# Mutational analysis of an antibody Fv against the TubC N-terminal docking domain

The site studied here sets a problem of mixed chemistry. Strands of the target offer a few apolar side chains (Val18, Ile25, Val26) set among charged ones (Glu16, Asp20, Arg23, Asp27). The neighbouring helices are rich in arginine (Arg38, Arg56, Arg59, Arg60, Arg109) but also carry acids (Asp63, Asp102). A binder must bury the apolar patches while meeting each charge with a suitable partner.

The target is the TubC N-terminal docking domain-containing protein from an Actinomycetota bacterium. Docking domains of this kind help the subunits of multienzyme assembly lines recognize one another. The binder is an antibody Fv, with heavy chain (HC) and light chain (LC) variable domains. Binder residues carry an HC or LC label, and all others belong to the target. Numbering runs sequentially along each chain, not by an antibody scheme.

All structures and outcomes described here are computed; no binder was made or tested, and every effect on binding is a prediction.

Target sequence: MKARDLVADLRRRGVELVPDGDRVIVDAPAGVIDERVRELLAENKPAIVKLLQWERRKRREADRMGLVIEWAKERGWIALHYPTTGEWHHVRASECLPWVVDAAKARARQQGRGRG

Starting design: VH: QVQLQQSDAELVKPGASVKISCKASGYTFTDNGMHWAKQKPEQGLEWIGYIDPLDGDTKYNEKFKGKATLTADKSSSTAYMQLNSLTSEDSAVYFCKRGILSHWGQGTTLTVSS VL: DIQMTQSPASLSVSVGETVTITCRASENIDSELAWYQQKQGKSPQLLVYAATNLADGVPSRFSGSGSGTQYSLKINSLQSEDFGSYYCQHYLITPWTFGGGTRLEIK

The two are predicted to dock like this:
């Protein structure tokens, strides 16, 4: 099982994963972290740390460049916009990292498009 | 139902040590880290550190290294925080908490008075 | 260490008003931020995690927003049970520091 798939599965089950140096700090609902999950986490620890750190780098790059992330008009799509160039890029939400989808949701709430 | 039950309030003299307990129920104790926080009325909340109850691994806020010692007893599902060389600056409410964001204990008030 | 600057320190408001509390981080915390509510004599309770996600059972009149270094908690149509203290906390890297708190009082 690839580290990306393991992390995605755990996140769907409500697990928060935070890298701290070469550690991964876990906050999980009761019953989610059992012996099998602990074995998978231990086996994949270096790859998980690299993945989480890579996500942090990508997010920081996007923030530095002023990336705007919002729902596109087409259902199930996210619009990415760089204010300085005026260019728009559309990506399917199912192919985005979770933080990208969360950013779109947060922006919709701020604009009053979601529940207020 | 997750519950963290902390030991009773303590009144102690400067220079003493105290050991605050946090008994966990409603989940498998070794599944999540146990975190500790300090709260003073005028200074708010401070994160002290955590312990992984499975293997006893700890991480401390540098401010509390040497002041606090975290341990865990798997057989009783109880986490402990020992505070040493107490001064009036240690007077506070201390909380245990399950995981990073999760459930909090009810708090233990420590008063250090001459 | 990452410092969290929370404002205002206190606020007197009436039931039905809209309130905004802010936290500024000394460096980018990647939306790894929680908001807690604490009633007098009680433990903190989670309201928001990951800057924008409401914890289970939290009324929809609460919302979190922000990214990078600037974050806000908004309470629409304040209710009498919302009075108390509010804290932000980042959980990016240890130590996981808290904001100084906001005391929300009845006007």
């Amino acid at each position: 099982m690839k580290a990306r798939d393991l992390v995605a599965d755990l996140r769907r089950r409500g697990v928060e994963l935070v890298p701290d140096g070469d550690r991964v700090i876990v906050d999980a609902p009761a019953g989610v972290i059992d012996e099998r999950v602990r074995e998978l986490l231990a086996e994949n620890k270096p790859a998980i740390v690299k993945l989480l750190q890579w996500e942090r780098r990508k997010r920081r790059e996007a923030d530095r460049m002023g990336l705007v992330i919002e729902w596109a008009k087409e259902r199930g799509w996210i619009a990415l916009h760089y204010p300085t160039t005026g260019e728009w890029h559309h990506v399917r939400a199912s192919e985005c990292l979770p933080w990208v989808v969360d950013a779109a949701k947060a922006r919709a709430r701020q604009q009053g498009r979601g529940r207020g | 139902q997750v519950q963290l039950q902390q030991s009773d309030a303590e009144l102690v003299k400067p220079g003493a040590s105290v050991k605050i307990s946090c008994k966990a129920s409603g989940y498998t104790f070794t599944d999540n880290g146990m975190h500790w926080a300090k709260q003073k009325p005028e200074q708010g909340l401070e994160w002290i550190g955590y312990i992984d109850p499975l293997d006893g691994d700890t991480k401390y806020n540098e401010k509390f290294k040497g002041k606090a010692t975290l341990t865990a007893d798997k057989s009783s599902s109880t986490a402990y925080m020992q505070l040493n060389s107490l001064t009036s600056e240690d007077s506070a409410v201390y909380f245990c908490k399950r995981g990073i964001l999760s459930h909090w204990g009810q708090g233990t008030t420590l008063t250090v008075s001459s | 260490d990452i410092q969290m600057t929370q404002s205002p320190a206190s606020l007197s408001v009436s039931v039905g008003e809209t309130v905004t509390i802010t936290c500024r981080a000394s460096e980018n915390i990647d939306s790894e931020l929680a908001w807690y509510q604490q009633k007098q004599g009680k433990s903190p309770q989670l309201l928001v995690y990951a800057a924008t996600n409401l914890a289970d059972g939290v009324p929809s009149r609460f919302s979190g927003s922000g990214s990078g270094t600037q974050y806000s908690l908004k309470i629409n149509s304040l209710q009498s049970e919302d009075f108390g203290s509010y804290y932000c906390q980042h959980y990016l890297i240890t130590p996981w520091t808290f904001g100084g708190g906001t005391r929300l009082e009845i006007k």

The starting design is the first reference. Each step is compared with the current reference, which changes only when a variant ranks higher.

## 1. LC Tyr91Thr

The first mutation replaces Tyr91 in CDR-L3 with threonine, and the variant ranks lower than the reference, which stays in place. In the reference, LC Tyr91 makes only light contact with target Glu16 and Val18. The variant has no reliably modelled pose, so the fate of those contacts is unknown. A plausible reason is that threonine is too small to replace the aromatic ring.

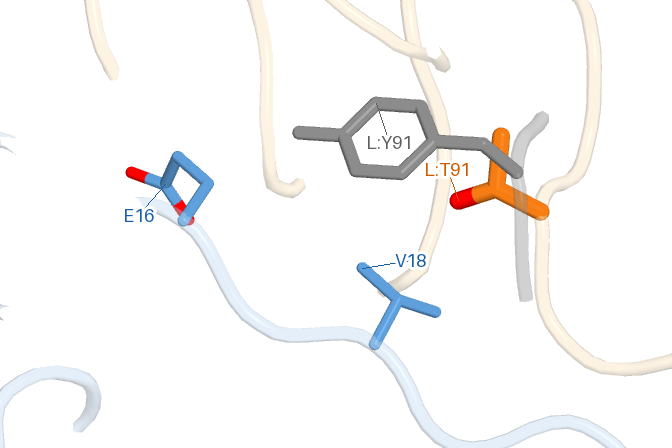
Close-up of LC Tyr91Thr, with the old side chain in gray, the new one in orange and target residues Glu16 and Val18 in blue. Throughout, dashed lines are the polar contacts of just the one model drawn; the discussion ignores those that don't recur across predictions.

## 2. HC Tyr50Ser

Here Tyr50 in CDR-H2 becomes serine. The mutation is predicted to be harmful, and the reference is kept. HC Tyr50 packs against target Ile25, one of the apolar residues of the strand. The serine variant lacks a dependable pose, but its small, polar side chain probably cannot cover Ile25 as the tyrosine ring does.

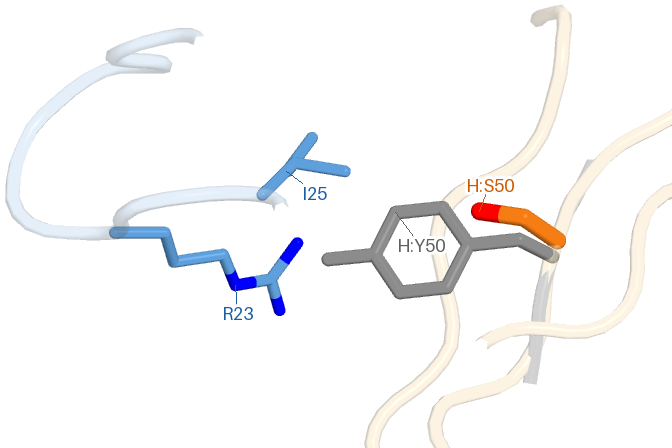
Close-up of HC Tyr50Ser, laid onto the earlier design's pose, with target residues Arg23 and Ile25.

## 3. HC Gly99Lys

In CDR-H3, Gly99 is changed to lysine, which is expected to reduce affinity; the reference stands. The glycine lies beside target Asp27 with only slight contact. Opposite charge might seem to favor lysine here, yet the model does not settle on a trustworthy pose. One possible reading is that the long side chain is hard to fit where glycine had none.

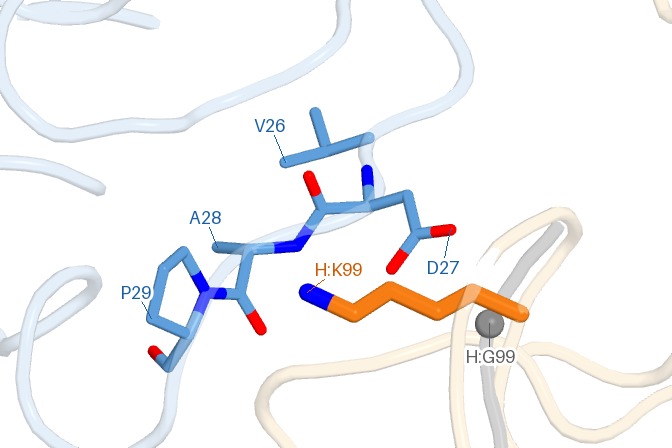
Close-up of HC Gly99Lys, laid onto the earlier design's pose, with target residues Val26, Asp27, Ala28 and Pro29.

## 4. HC Thr58Ile and LC Thr52Val

Two mutations are made together, Thr58Ile in CDR-H2 and Thr52Val in CDR-L2. The pair ranks higher and becomes the new reference. HC residue 58 keeps its backbone hydrogen bond to target Arg23, with no new side-chain contact recorded. LC residue 52 keeps its backbone hydrogen bond to Arg109 and extends its packing from Ala106 to Asp102 and Lys105, while LC Asn53 gains a hydrogen bond to Lys105. Against this, the salt bridge between HC Lys59 and Asp20 disappears from the model. Valine's more apolar side chain may suit the helix surface, but the two mutations are not tested apart, so neither can claim the gain.

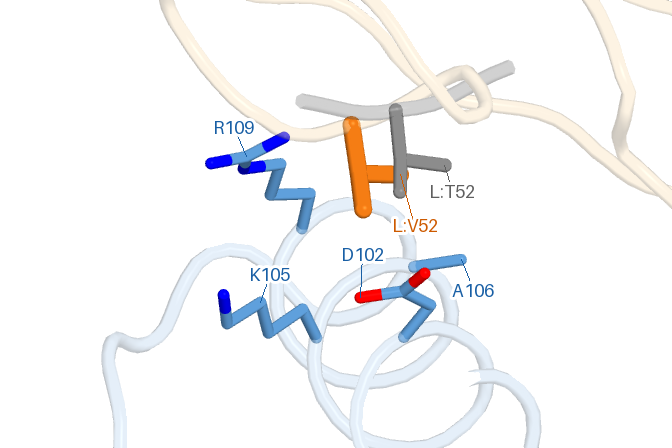
Close-up of LC Thr52Val, with target residues Asp102, Lys105, Ala106 and Arg109.

## 5. LC Asn28Lys

The next mutation turns Asn28 in CDR-L1 into lysine. It is predicted to be helpful and is carried forward. The contacts do not explain why: the asparagine's backbone hydrogen bond to target Arg60 gives way to a slight touch on the same residue, and no new partner appears for the lysine.

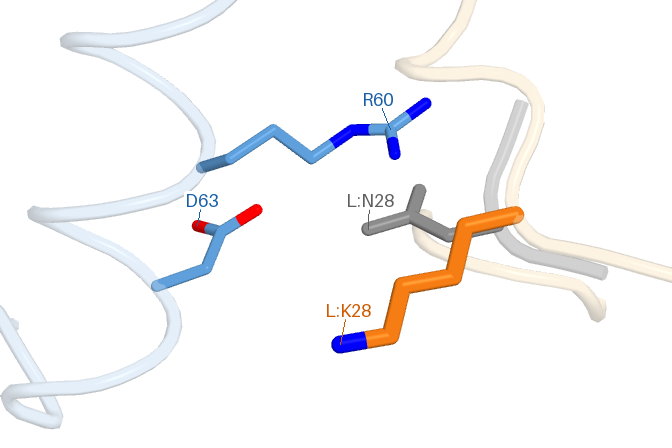
Close-up of LC Asn28Lys, with target residues Arg60 and Asp63.

## 6. HC Ile100Asp

Ile100, in CDR-H3, is replaced by aspartate. The variant is expected to be a much weaker binder, and the reference is retained. HC Ile100 packs on target Val18, Ile25 and Asp27, and its backbone hydrogen-bonds to Asp27. With aspartate the whole modelled pose shifts, leaving residue 100 with a backbone hydrogen bond to Arg23 instead. The likely reason is that a charged side chain is a poor substitute for an apolar one at this patch.

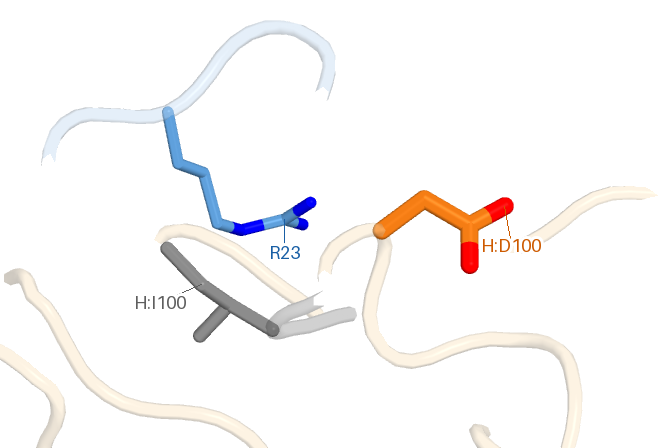
Close-up of HC Ile100Asp, with the old binder laid onto the new pose and target residue Arg23.

## 7. HC Gly33Tyr and LC Tyr91Phe

This step combines Gly33Tyr in CDR-H1 with Tyr91Phe in CDR-L3. Together they rank far lower, so the reference does not change. HC Gly33 sits lightly against target Val26, and LC Tyr91 packs on Val18. No pose of the double variant can be trusted, and the damage cannot be assigned to either mutation. The added bulk at the glycine is one candidate; the loss of the tyrosine's hydroxyl is another.

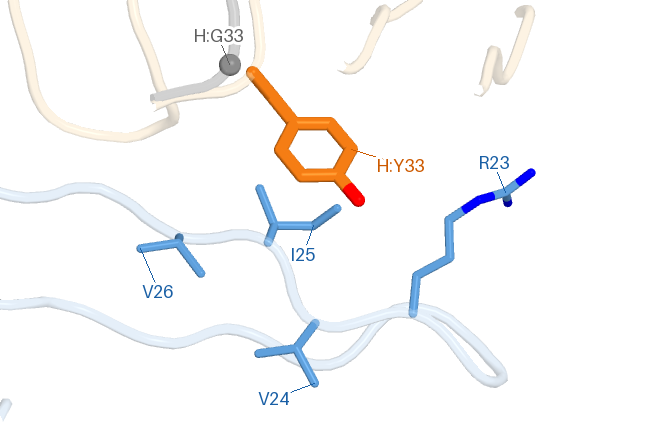
Close-up of HC Gly33Tyr, with target residues Arg23, Val24, Ile25 and Val26.

## 8. HC Thr30Asn

In CDR-H1, Thr30 becomes asparagine. The change is predicted to be harmless, with a rank about equal to the reference, which is kept. Both side chains are small and polar, and both only graze target Arg38, which fits the flat result. The model does lose a salt bridge between neighbouring HC Asp31 and Arg38, without a visible penalty.

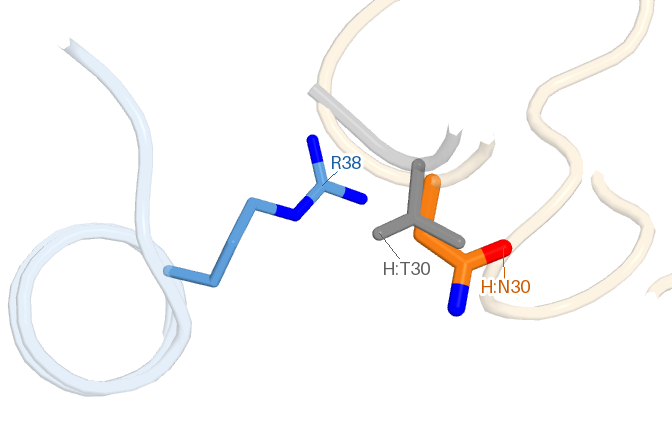
Close-up of HC Thr30Asn, with target residue Arg38.

## 9. HC Leu54Phe

Leu54 in CDR-H2 is exchanged for phenylalanine, and this is expected to reduce affinity. The reference remains. Leucine and phenylalanine both pack on target Arg38, so the listed contacts give no reason for the drop. The larger, rigid ring may simply fit less well.

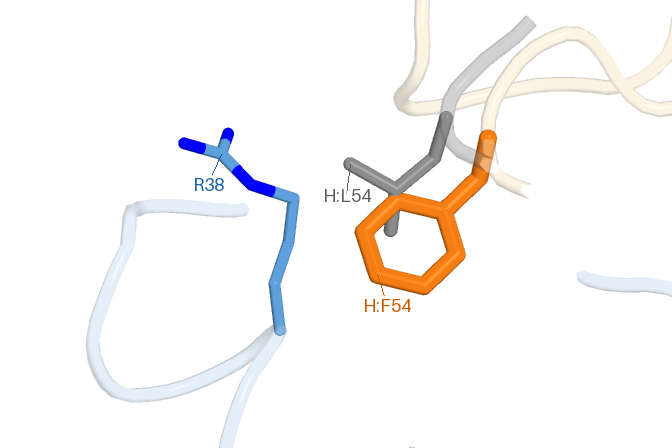
Close-up of HC Leu54Phe, with target residue Arg38.

## 10. LC Ile93Leu

A subtle mutation follows in CDR-L3: Ile93 to leucine. It ranks lower, and the reference is unchanged. The isoleucine lightly touches target Asp20 and Arg56; leucine does the same and also reaches Pro19. Elsewhere, HC Ile100 loses its packing on Val18. Since the two side chains are equal in size and equally apolar, the difference probably lies in their shape.

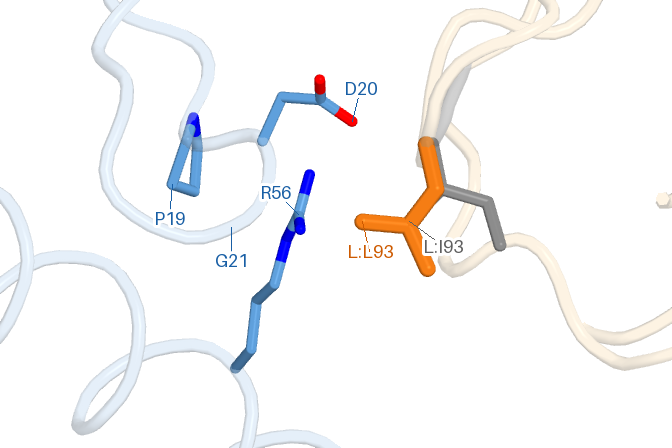
Close-up of LC Ile93Leu, with target residues Pro19, Asp20, Gly21 and Arg56.

## 11. HC Leu54Ser and HC Asp57Ser

Two CDR-H2 residues, Leu54 and Asp57, are both changed to serine. The pair is predicted to be very harmful, and the reference stays. HC Leu54 loses its packing on target Arg38, and HC Asp57 loses its salt bridge with Arg23, keeping only a faint touch. Serine offers neither the apolar bulk of leucine nor the negative charge of aspartate, which plausibly accounts for the fall, though the two shares cannot be separated.

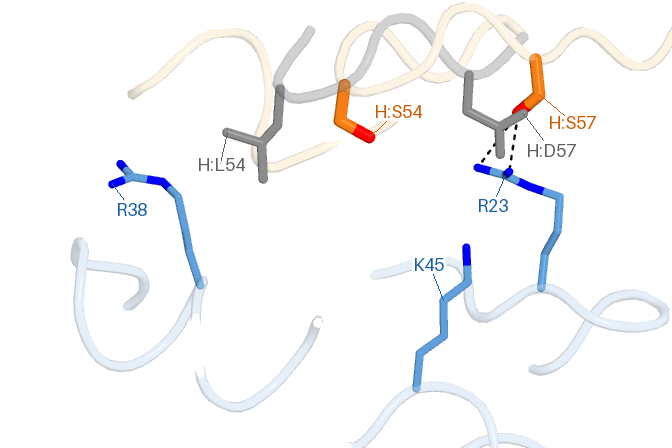
Close-up of HC Asp57Ser and HC Leu54Ser, with target residues Arg23, Arg38 and Lys45.

## 12. HC Leu101His

Leu101 in CDR-H3 becomes histidine. This variant is expected to be a stronger binder and takes over as the reference. The leucine packs on target Glu16 and Asp27, an acidic setting for an apolar side chain. Histidine still packs on Glu16 and adds a hydrogen bond to it, while the backbone hydrogen bond to Asp27 survives. A polar side chain that can pair with an acid probably suits this spot better. The model also regains the HC Lys59 salt bridge with Asp20 and widens the packing of HC Ile100 to Glu16 and Val26, though HC Asn32 loses a hydrogen bond to Asp27.

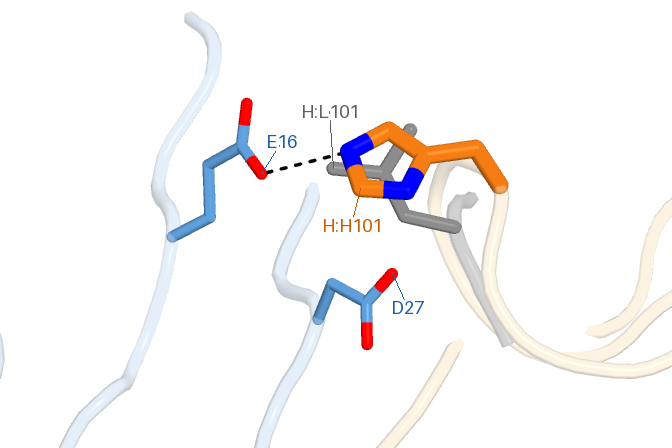
Close-up of HC Leu101His, with target residues Glu16 and Asp27.

## 13. LC Glu32Tyr

In CDR-L1, Glu32 is replaced by tyrosine. The variant ranks higher and becomes the reference. The glutamate lies near target Glu16, where like charges repel. Tyrosine instead packs on Val18 and Arg56 and hydrogen-bonds to Arg56. Removing the repulsion is a likely part of the gain. It comes despite losses on the heavy chain, where Thr28 lets go of Arg38 and Asp55 gives up a salt bridge with Lys45.

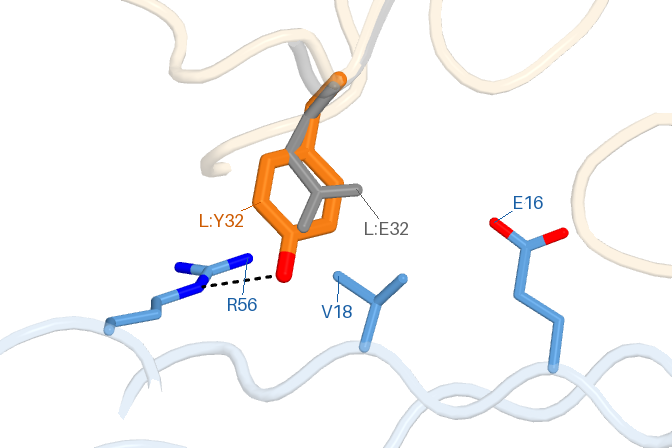
Close-up of LC Glu32Tyr, with target residues Glu16, Val18 and Arg56.

## 14. LC Tyr32Ile

The same position is now changed from tyrosine to isoleucine. No clear change in affinity is expected, and the reference is kept. Isoleucine gives up the packing on target Val18 and the hydrogen bond to Arg56, retaining only a slight touch on Arg56. That so much contact can go at so little cost suggests that being uncharged matters more here than the tyrosine's particular contacts.

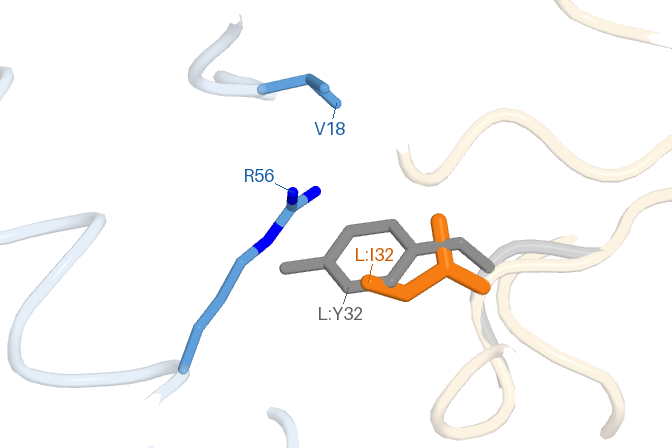
Close-up of LC Tyr32Ile, with target residues Val18 and Arg56.

## 15. HC Asp57Glu

Asp57 in CDR-H2 is lengthened to glutamate, which is predicted to be very harmful; the reference stands. The charge is unchanged, and the salt bridge with target Arg23 is still modelled. What goes is the packing of HC Tyr50 on Arg23. The extra length of glutamate may disturb this tightly shared arginine.

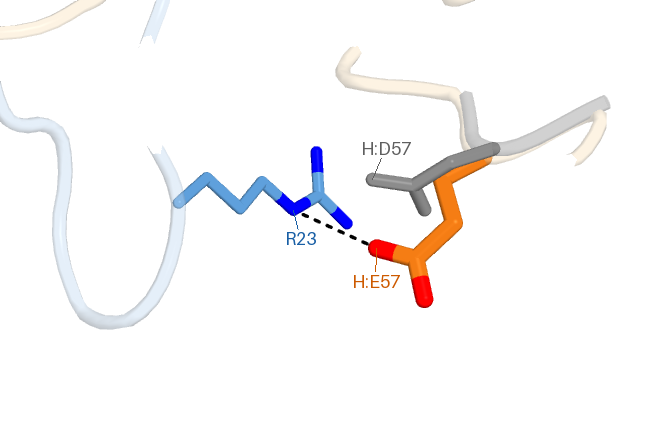
Close-up of HC Asp57Glu, with target residue Arg23.

## 16. HC Lys59Trp

Nearby in CDR-H2, Lys59 becomes tryptophan. The variant ranks far lower, leaving the reference as it was. HC Lys59 forms a salt bridge with target Asp20 and packs on Arg23, despite the like charge there. Tryptophan keeps the packing but, being neutral, cannot form the salt bridge, and HC Tyr50 again loses its contact with Arg23. The lost charge pairing is a reasonable, though unproven, cause.

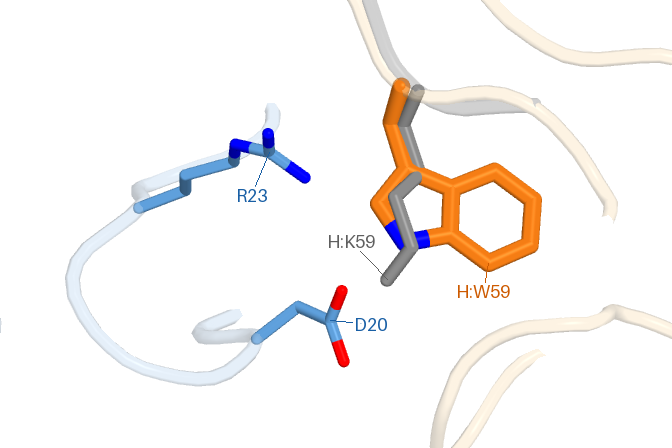
Close-up of HC Lys59Trp, with target residues Asp20 and Arg23.

## 17. LC Lys28Arg

Back in CDR-L1, Lys28 is changed to arginine. This is expected to reduce affinity, and the reference is retained. The lysine's backbone hydrogen bond to target Arg60 is replaced by a salt bridge between the arginine and Asp63. On paper that looks like a fair trade, so the contacts do not explain the result.

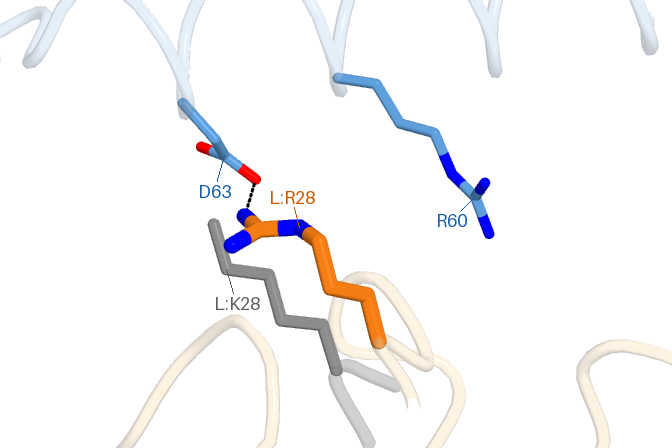
Close-up of LC Lys28Arg, with target residues Arg60 and Asp63.

## 18. HC Asp31Asn

This mutation neutralizes Asp31 in CDR-H1 by making it asparagine. It is predicted to be harmful, and the reference holds. HC Asp31 packs on target Ile33 and forms a salt bridge with Arg38. Asparagine still packs on Ile33 and hydrogen-bonds to its backbone, but has no charge to offer Arg38. That loss may contribute, although the same salt bridge vanished without penalty in step 8. Contacts from HC Ile100 to Val26 and from the HC Ser102 backbone to Asp27 are lost as well.

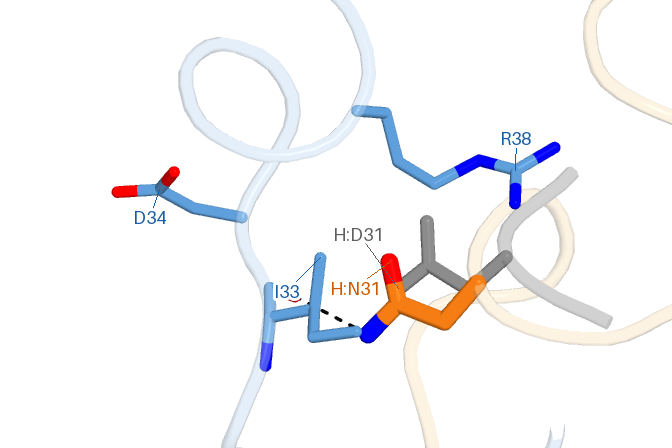
Close-up of HC Asp31Asn, with target residues Ile33, Asp34 and Arg38.

## The final design

The best design is the reference set at step 13. It carries HC Thr58Ile, HC Leu101His, LC Asn28Lys, LC Thr52Val and LC Glu32Tyr, and ranks far higher than the starting design.

Final design: VH: QVQLQQSDAELVKPGASVKISCKASGYTFTDNGMHWAKQKPEQGLEWIGYIDPLDGDIKYNEKFKGKATLTADKSSSTAYMQLNSLTSEDSAVYFCKRGIHSHWGQGTTLTVSS VL: DIQMTQSPASLSVSVGETVTITCRASEKIDSYLAWYQQKQGKSPQLLVYAAVNLADGVPSRFSGSGSGTQYSLKINSLQSEDFGSYYCQHYLITPWTFGGGTRLEIK

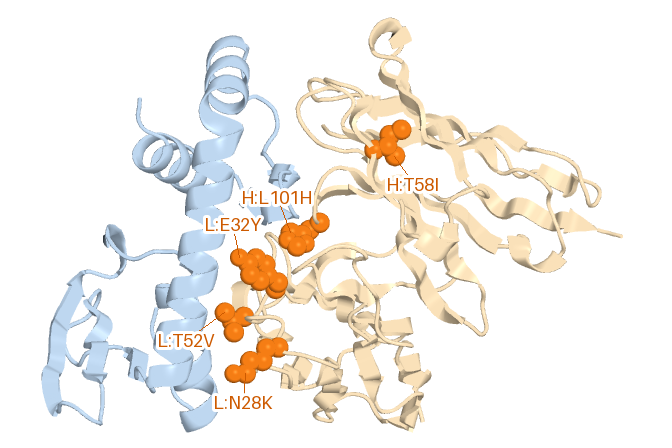
The whole final complex, with the target in pale blue, the binder in pale orange and the side chains that differ from the starting design as orange spheres.

## What this target wants from a binder

The predictions favor an apolar core on the heavy chain, ringed by well-matched charges. HC Ile100 should stay apolar against Val18, Ile25 and Val26, and HC Tyr50 should stay aromatic beside Ile25 and Arg23. Around them, HC Asp57 faces Arg23 and HC Lys59 faces Asp20. Charge alone is not enough at position 57, where the longer glutamate fares badly. HC Asp31 is better left acidic, and HC Leu54 is preferred over phenylalanine; serine at 54 was tried only alongside a change at 57.

Close to Glu16, the predictions favor histidine at HC 101 and an uncharged residue at LC 32, where tyrosine and isoleucine rank alike. LC Tyr91 is best kept, though its phenylalanine variant was never tested alone. On the helices, valine at LC 52 looks suitable, but its benefit is tied to that of HC Thr58Ile. Lysine at LC 28 outranks both asparagine and arginine for reasons the contacts do not show.

What to avoid is an acid placed against the apolar patch or near Glu16, a lysine in place of HC Gly99, and the assumption that a retained or newly gained salt bridge guarantees a better design.